The target was the OCT domain of the GTPase Obg from Malacoplasma penetrans. Its site combined an acidic N-terminal loop with helices bearing basic, aromatic and acidic side chains.

Target sequence: KVEKEQEDIVTYEKDENRIWVVSSKRIAYWFNRIPFNTDENVTRFMQKIKMDEIEQTLKDKGAKIGDSFRIQDVMFEIN

Starting antibody Fv: VH: QVQLVQSGAEVKKPGASVKVSCKASGYTFTSYYMHWVRQAPGQGLEWMGYIYPSSGYTKYNEKFKGKATMTSDTSASTAYMELSSLRSDDTAVYYCAREARYENPLAYWGQGTTVTVSS VL: DIVMTQSPSTLSASVGDRVTITCKASQSVFDDLAWYQQKPGKAPKLLISDASSLQSGVPSRFSGSGSGTEFTLTISSLQPDDFATYFCQQYFNTPYTFGQGTKLEIK

Predicted structure:
Amino acid sequence: KVEKEQEDIVTYEKDENRIWVVSSKRIAYWFNRIPFNTDENVTRFMQKIKMDEIEQTLKDKGAKIGDSFRIQDVMFEIN
Amino acid sequence: QVQLVQSGAEVKKPGASVKVSCKASGYTFTSYYMHWVRQAPGQGLEWMGYIYPSSGYTKYNEKFKGKATMTSDTSASTAYMELSSLRSDDTAVYYCAREARYENPLAYWGQGTTVTVSS
Amino acid sequence: DIVMTQSPSTLSASVGDRVTITCKASQSVFDDLAWYQQKPGKAPKLLISDASSLQSGVPSRFSGSGSGTEFTLTISSLQPDDFATYFCQQYFNTPYTFGQGTKLEIK
Repeated sequence: KVEKEQEDIVTYEKDENRIWVVSSKRIAYWFNRIPFNTDENVTRFMQKIKMDEIEQTLKDKGAKIGDSFRIQDVMFEIN
Repeated sequence: QVQLVQSGAEVKKPGASVKVSCKASGYTFTSYYMHWVRQAPGQGLEWMGYIYPSSGYTKYNEKFKGKATMTSDTSASTAYMELSSLRSDDTAVYYCAREARYENPLAYWGQGTTVTVSS
Repeated sequence: DIVMTQSPSTLSASVGDRVTITCKASQSVFDDLAWYQQKPGKAPKLLISDASSLQSGVPSRFSGSGSGTEFTLTISSLQPDDFATYFCQQYFNTPYTFGQGTKLEIK
């Protein structure tokens, strides 16, 4: 059955350790395509997923610079 | 089937404002970044910024902060760009353009809106 | 801002020629580079994404190569429909700057 295009919603949820978990189809797409083996690749990943928008959204939800958040199994800090 | 249809040409005097629209069809409007690009007569292309319609998040080329305001109406599948305090050097063709899915290249373009600012 | 510099600014060529247009970035943009074709009075058309990926419906005589700071667009056998202005654009970091354009003219 042909799958219809679905809206790409960026989800912001806290896990059991009160850590923000951020997910979306765009994030999943790039997470599976860019290896996290160099600083340059991590930088490229962050650009592809629009990390500045993610960080601003987390701040709008009460997070502070230096707080941790998670994409899949990788931890990031709000900058 | 993706289409971006922009509002018609505008002639304005210095100091006025203009709001250009970009009506999208053939795709899920809220799932793609919409960019705005300008082209002054006989000149190259200049990236102005983008908006993500789902969140309303905008990112501007610093050159156009204070000049351009990008908004969207998700119920109408329409992106807008307002230019304020127009000057003659704002005379240009303004394009809306949609990213490819999950990627930044501008895969689909509107037909352009000519804004002419003259006294 | 990442500066994109195209060369040449104008290129005269004949049908059947192989032509090459160069785009240089002021810093590495990895392979986050697109090529666009624009004809007078028309919106740009995406030809190549990610430095070398040919868009659907674009003739195979177009190809792109390069990474980092130097990129080329090649038309292997120029056709009448190819006389246009070509722009590169980097999309590694905002602002997503374009090159100044290369006008490809009939000789």

Numbering is sequential along each chain; binder residues are marked VH or VL, and unmarked residues belong to the target. All structures and outcomes here are computed predictions, plausible but untested by experiment.

## VH Y102V

The swap VH Y102V was strongly disfavored by the calculation. In CDR-H3, the tyrosine had lain against Lys25, Arg26 and Tyr29, its backbone hydrogen-bonded to Arg26 and Trp30. The mutant could not be placed reliably, perhaps because valine was too short to cover this surface.

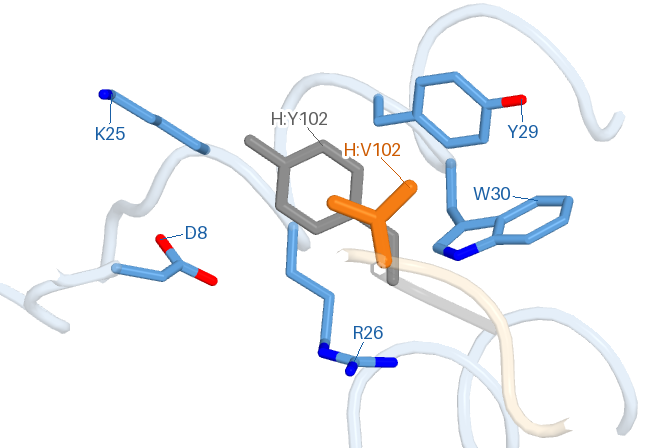
VH Y102V near Lys25, Arg26, Tyr29 and Trp30, with the old side chain gray, the new one orange and target residues blue. Dashes in these pictures mark polar contacts in a single prediction; the text goes by what most predictions agree on, which may be fewer bonds.

## VH Y33N and VL F92P

Pairing VH Y33N with VL F92P weakened the modelled interaction. VH Tyr33 had touched Lys50 and hydrogen-bonded to Glu53, while VL Phe92 had rested on Arg44 and Gln47. No dependable binding geometry emerged, and the loss of either ring could have been responsible.

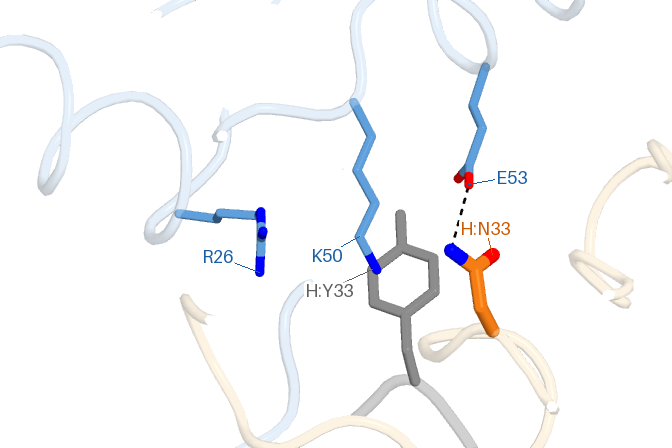
VH Y33N beside Arg26, Lys50 and Glu53.

## VH Y57K and R101W

With VH Y57K and R101W, the modelled interaction became much weaker. VH Tyr57 had engaged Asp52 and Glu53; VH Arg101 had bonded to Glu5 and the Gln6 backbone, though close to the like-charged Lys25. The mutant's placement was uncertain, and the two effects could not be separated.

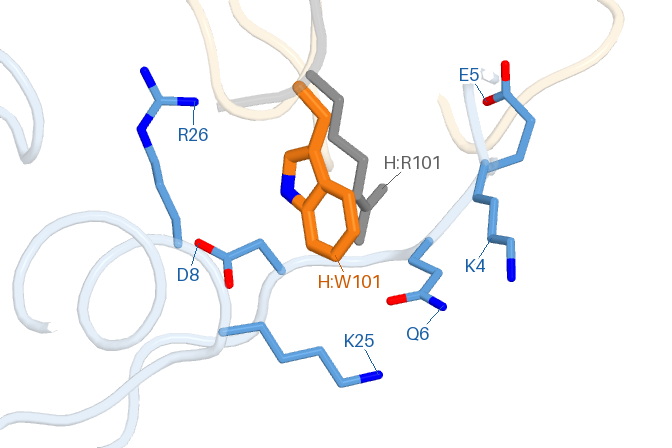
VH R101W near Glu5, Gln6 and Lys25.

## VH Y57L

The calculation disfavored VH Y57L. Leucine preserved this CDR-H2 position's packing against Glu53 but could not hydrogen-bond to Asp52. Glu53 also traded VH Ser55 for VH Tyr50 as a partner, and VL Asp31 lost its salt bridge to Arg44. The acidic patch probably suited a polar tip better.

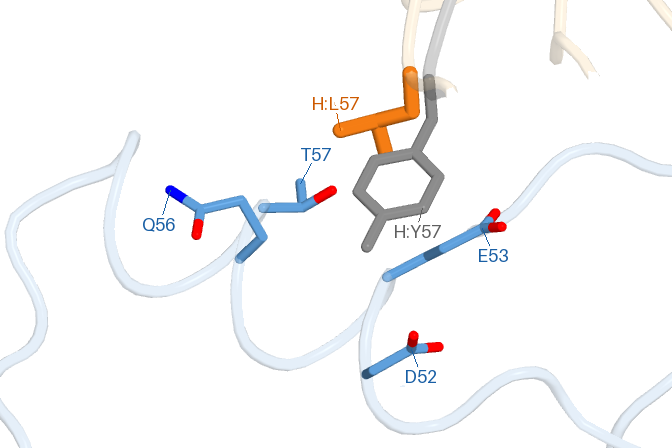
VH Y57L beside Asp52, Glu53 and Gln56.

## VL N93K

VL N93K strengthened the modelled interaction and replaced the starting design as the current lead. In CDR-L3, both asparagine and lysine merely grazed Gln47. Elsewhere, VH Tyr57 gained packing against Gln56 and VH Arg101 lost packing against Glu5. These shifts did not readily explain the gain.

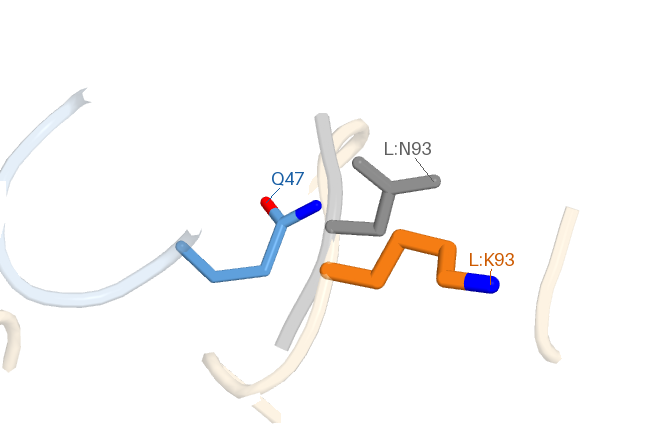
VL N93K beside Gln47.

## VH N104K

Against the current lead, VH N104K was disfavored by the calculation. The asparagine had brushed Arg26, Lys48 and Lys50, whereas lysine found no lasting partner. Hydrogen bonds from the VH Tyr102 backbone to Arg26 and from VL Tyr96 to Lys50 disappeared. The basic cluster probably repelled the added positive charge.

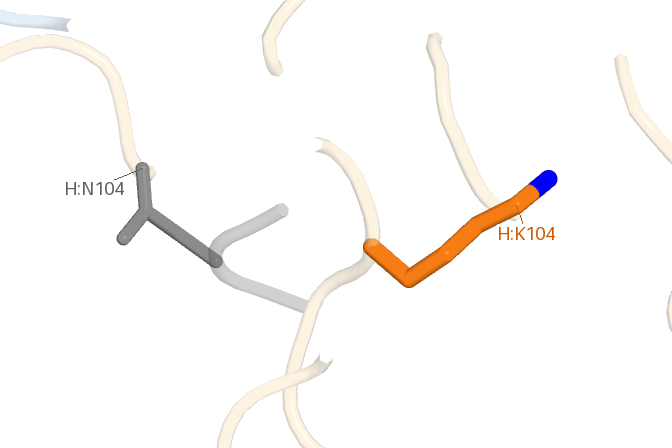
VH N104K, with the old binder laid onto the new pose and no target residue near enough to draw.

## VH T30K and Y57R

Together, VH T30K and Y57R left the modelled interaction essentially unchanged and were not kept. VH Arg57 formed salt bridges with Glu53 and Asp60 and a hydrogen bond to Thr57, giving up the tyrosine's bond to Asp52. VH Lys30 lost the threonine's hydrogen bond to Glu7, and VH Tyr33 lost its bond to Glu53. Gains and losses may have cancelled.

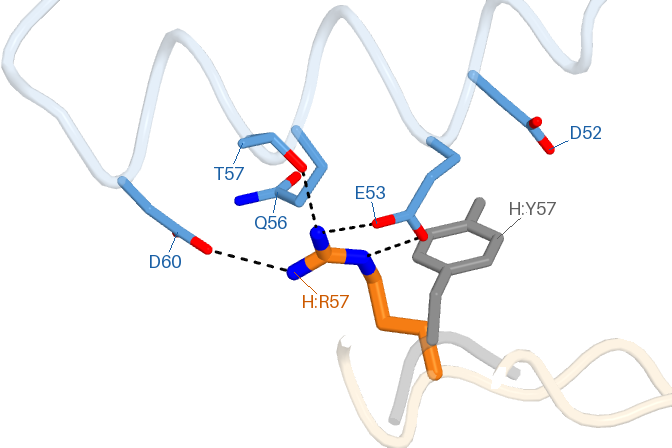
VH Y57R among Asp52, Glu53, Gln56, Thr57 and Asp60.

## VH Y102Q

The modelled interaction weakened sharply with VH Y102Q. Glutamine retained the backbone hydrogen bonds to Arg26 and Trp30 and still lay against Arg26, but no longer covered Lys25 or Tyr29. Neighboring VH Glu103 also lost its packing against Trp30. Taken with the valine mutant, this suggested that the broad aromatic side chain mattered beyond the backbone bonds.

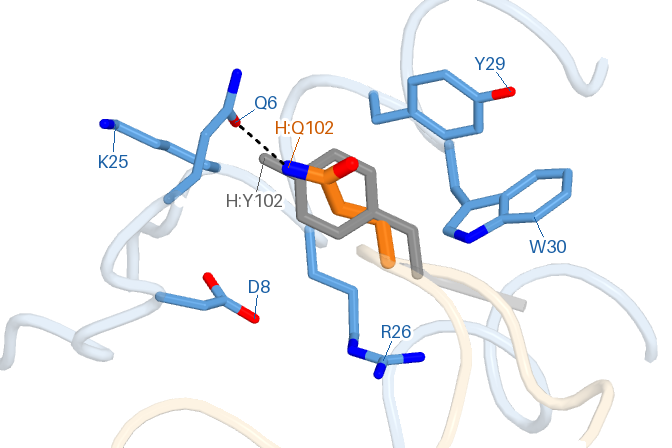
VH Y102Q beside Lys25, Arg26, Tyr29 and Trp30.

## VH E99Q

VH E99Q was disfavored by the calculation. The CDR-H3 glutamate had formed salt bridges with Arg26 and Lys50, which glutamine only skimmed. A new hydrogen bond from VH Asn104 to Lys50 did not make up the difference. Because the swap nearly preserved shape, the missing charge was the likely cause.

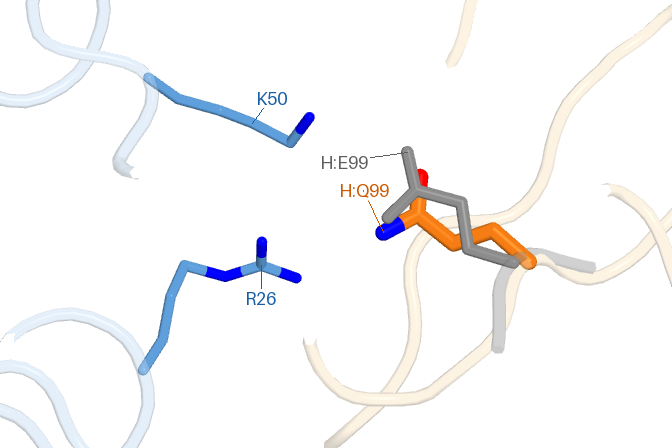
VH E99Q near Arg26 and Lys50.

## VH R101Y and E103D

The calculation favored VH R101Y with E103D, and both entered the current lead. VH Tyr101 settled against Glu3 and removed a positive charge from beside Lys25. The shorter VH Asp103 gave up a hydrogen bond to Tyr29, stayed against Trp30, and gained packing and a salt bridge with Lys48. VH Arg98 also paired with Glu3. Better charge matching was a plausible explanation, though neither swap could be credited alone.

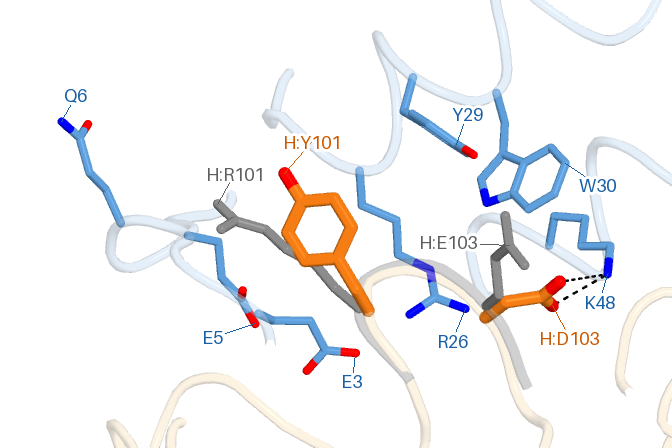
VH R101Y and E103D near Glu3, Tyr29, Trp30 and Lys48.

## VH Y50D

VH Y50D made the modelled interaction far weaker. The CDR-H2 tyrosine had lain against Lys50, which aspartate hardly reached. VH Glu99 lost its salt bridge to that lysine, and VH Asp103 its packing against Lys48. The ring may have held Lys50 in position, a service that a short acid could not provide despite its complementary charge.

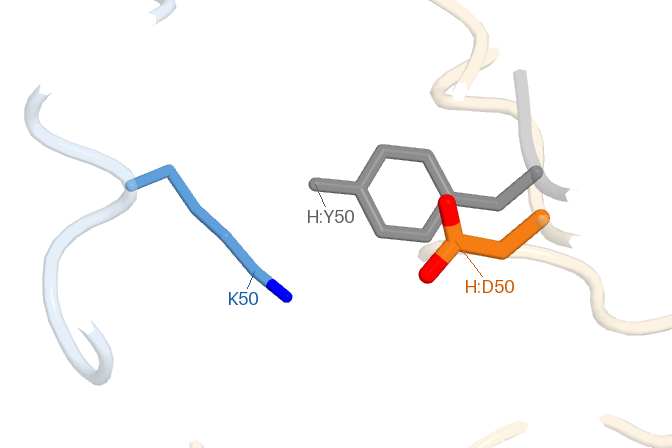
VH Y50D beside Lys50.

## VH D103E and VL D31G

The combination of VH D103E and VL D31G was heavily disfavored by the calculation. VH Glu103 stayed against Trp30 but lost the aspartate's packing and salt bridge with Lys48. VL position 31 had no stable target contact before or after, although glycine could have loosened CDR-L1. Either swap might have contributed.

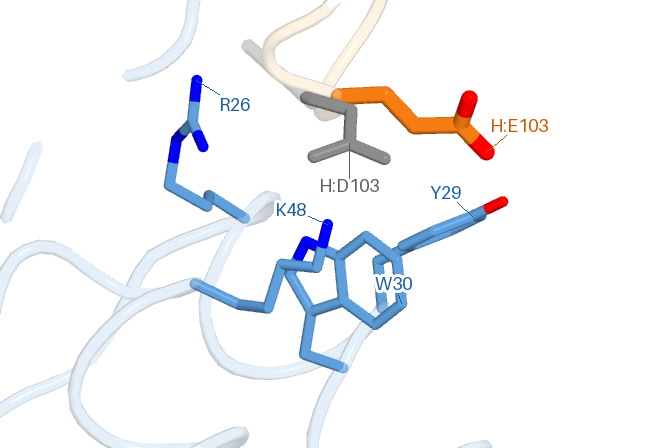
VH D103E near Tyr29, Trp30 and Lys48.

## VH R98Y

A much weaker modelled interaction followed VH R98Y. The arginine had formed a salt bridge with Glu3; tyrosine made no persistent target contact. VH Tyr101 also left Glu3, and VL Tyr96 lost its hydrogen bond to Lys50. Arginine probably complemented the acidic loop and may also have supported the shape of CDR-H3.

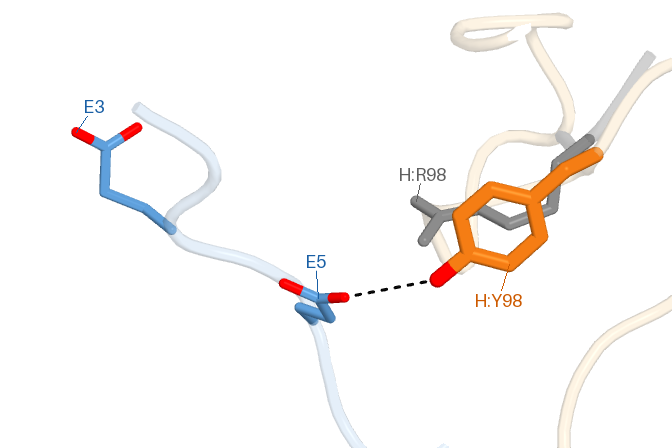
VH R98Y near Glu3 and Glu5.

## VH Y33H

VH Y33H was favored by the calculation and joined the current lead. Histidine kept this CDR-H1 position's contact with Lys50 and hydrogen bond to Glu53, and added packing against Glu53. VH Thr28 gained a hydrogen bond to Glu7, while VH Ser55 lost its bond to Glu53 and both VH Arg98 and VH Tyr101 released Glu3. The smaller polar ring may have fitted better between its charged neighbors.

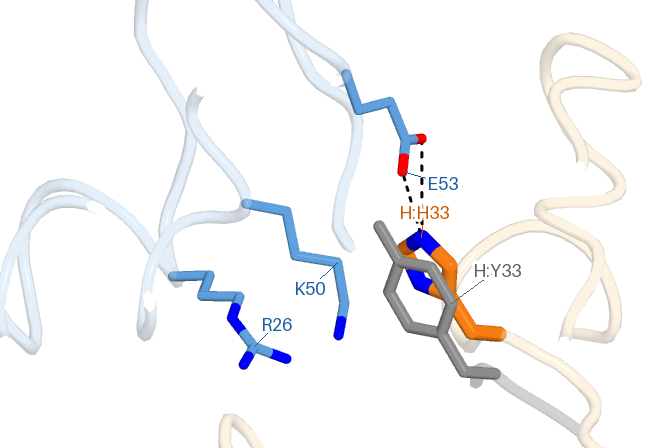
VH Y33H beside Arg26, Lys50 and Glu53.

## VH Y101R and D103E

Restoring the original residues through VH Y101R and D103E weakened the modelled interaction. VH Tyr101 had by then rested on Val2 and Gln6; arginine lost those contacts and returned a positive charge to the vicinity of Lys25. This time VH Glu103 kept the Lys48 salt bridge, though not the packing against it. The result supported the tyrosine and aspartate pair without separating their contributions.

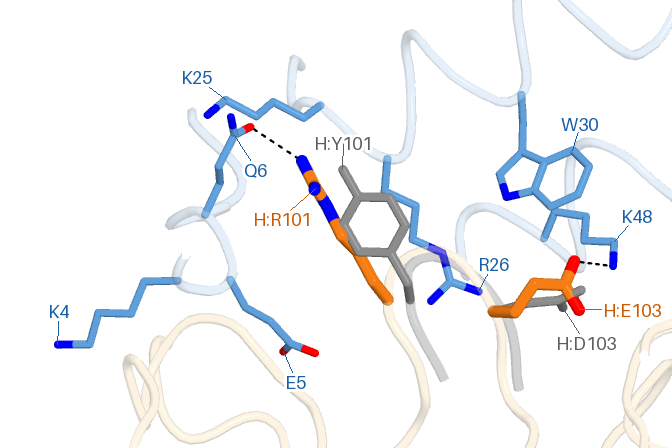
VH Y101R and D103E near Gln6, Lys25, Trp30 and Lys48.

## VH Y32F and VL F92M

The calculation was largely indifferent to VH Y32F with VL F92M, and the current lead stood. VH Phe32 packed against Glu5, which the tyrosine had only brushed. Conversely, VL Met92 made just glancing contact with Arg44 and Gln47, where phenylalanine had rested on Arg44. Closer packing at one position may have offset looser packing at the other.

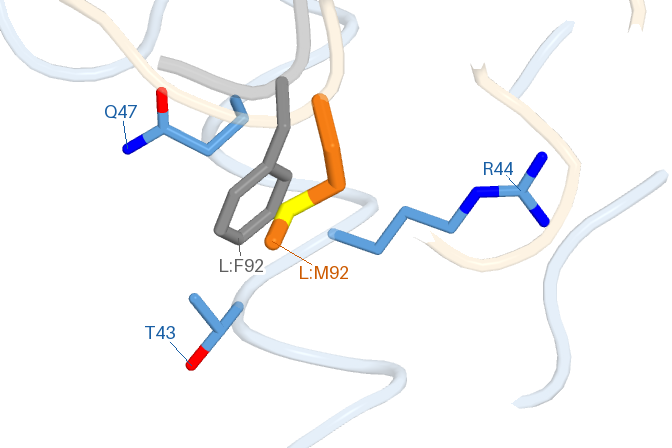
VL F92M beside Thr43, Arg44 and Gln47.

## VL D32E

With VL D32E, the modelled interaction grew weaker. The CDR-L1 aspartate had bridged both Arg44 and Lys48, but glutamate engaged only Lys48, and VL Phe92 lost its packing against Arg44. New contacts from CDR-H3 did not compensate. The extra methylene probably displaced the carboxylate from the spot where it served both partners.

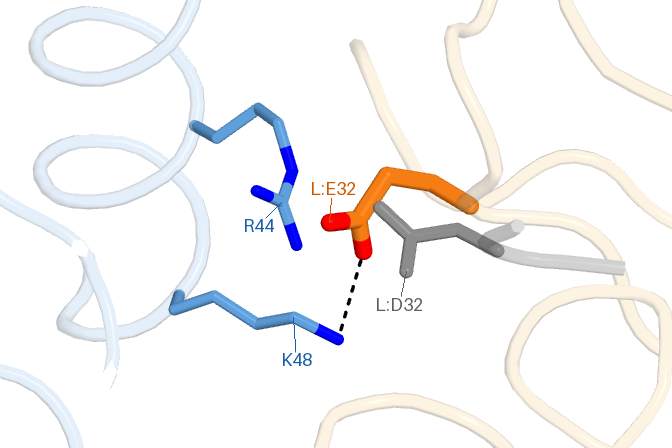
VL D32E near Arg44 and Lys48.

## The final design and the target's preferences

The best design carried VH Y33H, R101Y and E103D with VL N93K, and its modelled interaction was far stronger than that of the starting Fv.

Final sequence: VH: QVQLVQSGAEVKKPGASVKVSCKASGYTFTSYHMHWVRQAPGQGLEWMGYIYPSSGYTKYNEKFKGKATMTSDTSASTAYMELSSLRSDDTAVYYCAREAYYDNPLAYWGQGTTVTVSS VL: DIVMTQSPSTLSASVGDRVTITCKASQSVFDDLAWYQQKPGKAPKLLISDASSLQSGVPSRFSGSGSGTEFTLTISSLQPDDFATYFCQQYFKTPYTFGQGTKLEIK

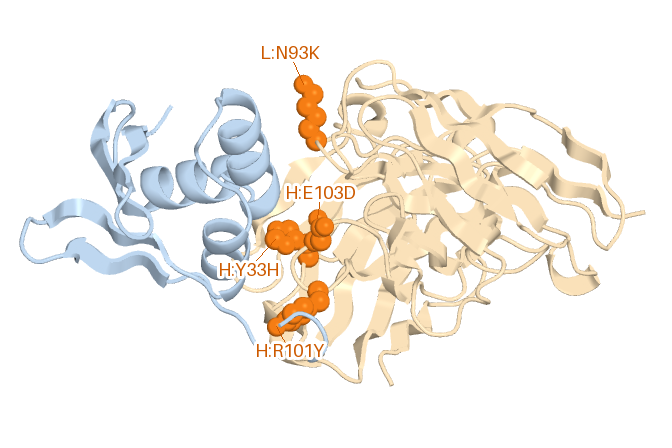
The final complex, with the target pale blue, the binder pale orange and side chains that differ from the start as orange spheres.

The predictions favored rings against the target's long charged side chains: VH Tyr102 across Lys25, Arg26 and the adjacent Tyr29, VH Tyr50 on Lys50, and VH His33 between Lys50 and Glu53. They also favored closely placed acids facing the basic residues, namely VH Glu99 at Arg26 and Lys50, and VL Asp32 at Arg44 and Lys48. VH Asp103 at Lys48 was preferred in combination with the uncharged VH Tyr101. The acidic loop was complemented by VH Arg98, finally paired with Glu5, while VL Lys93 against Gln47 helped for less evident reasons.

The changes to avoid, by these predictions, were removing the ring at VH 50 or 102, neutralizing VH Glu99, replacing VH Arg98 with tyrosine, lengthening VL Asp32, placing leucine at VH 57, and bringing a positive charge toward the basic cluster at VH 104.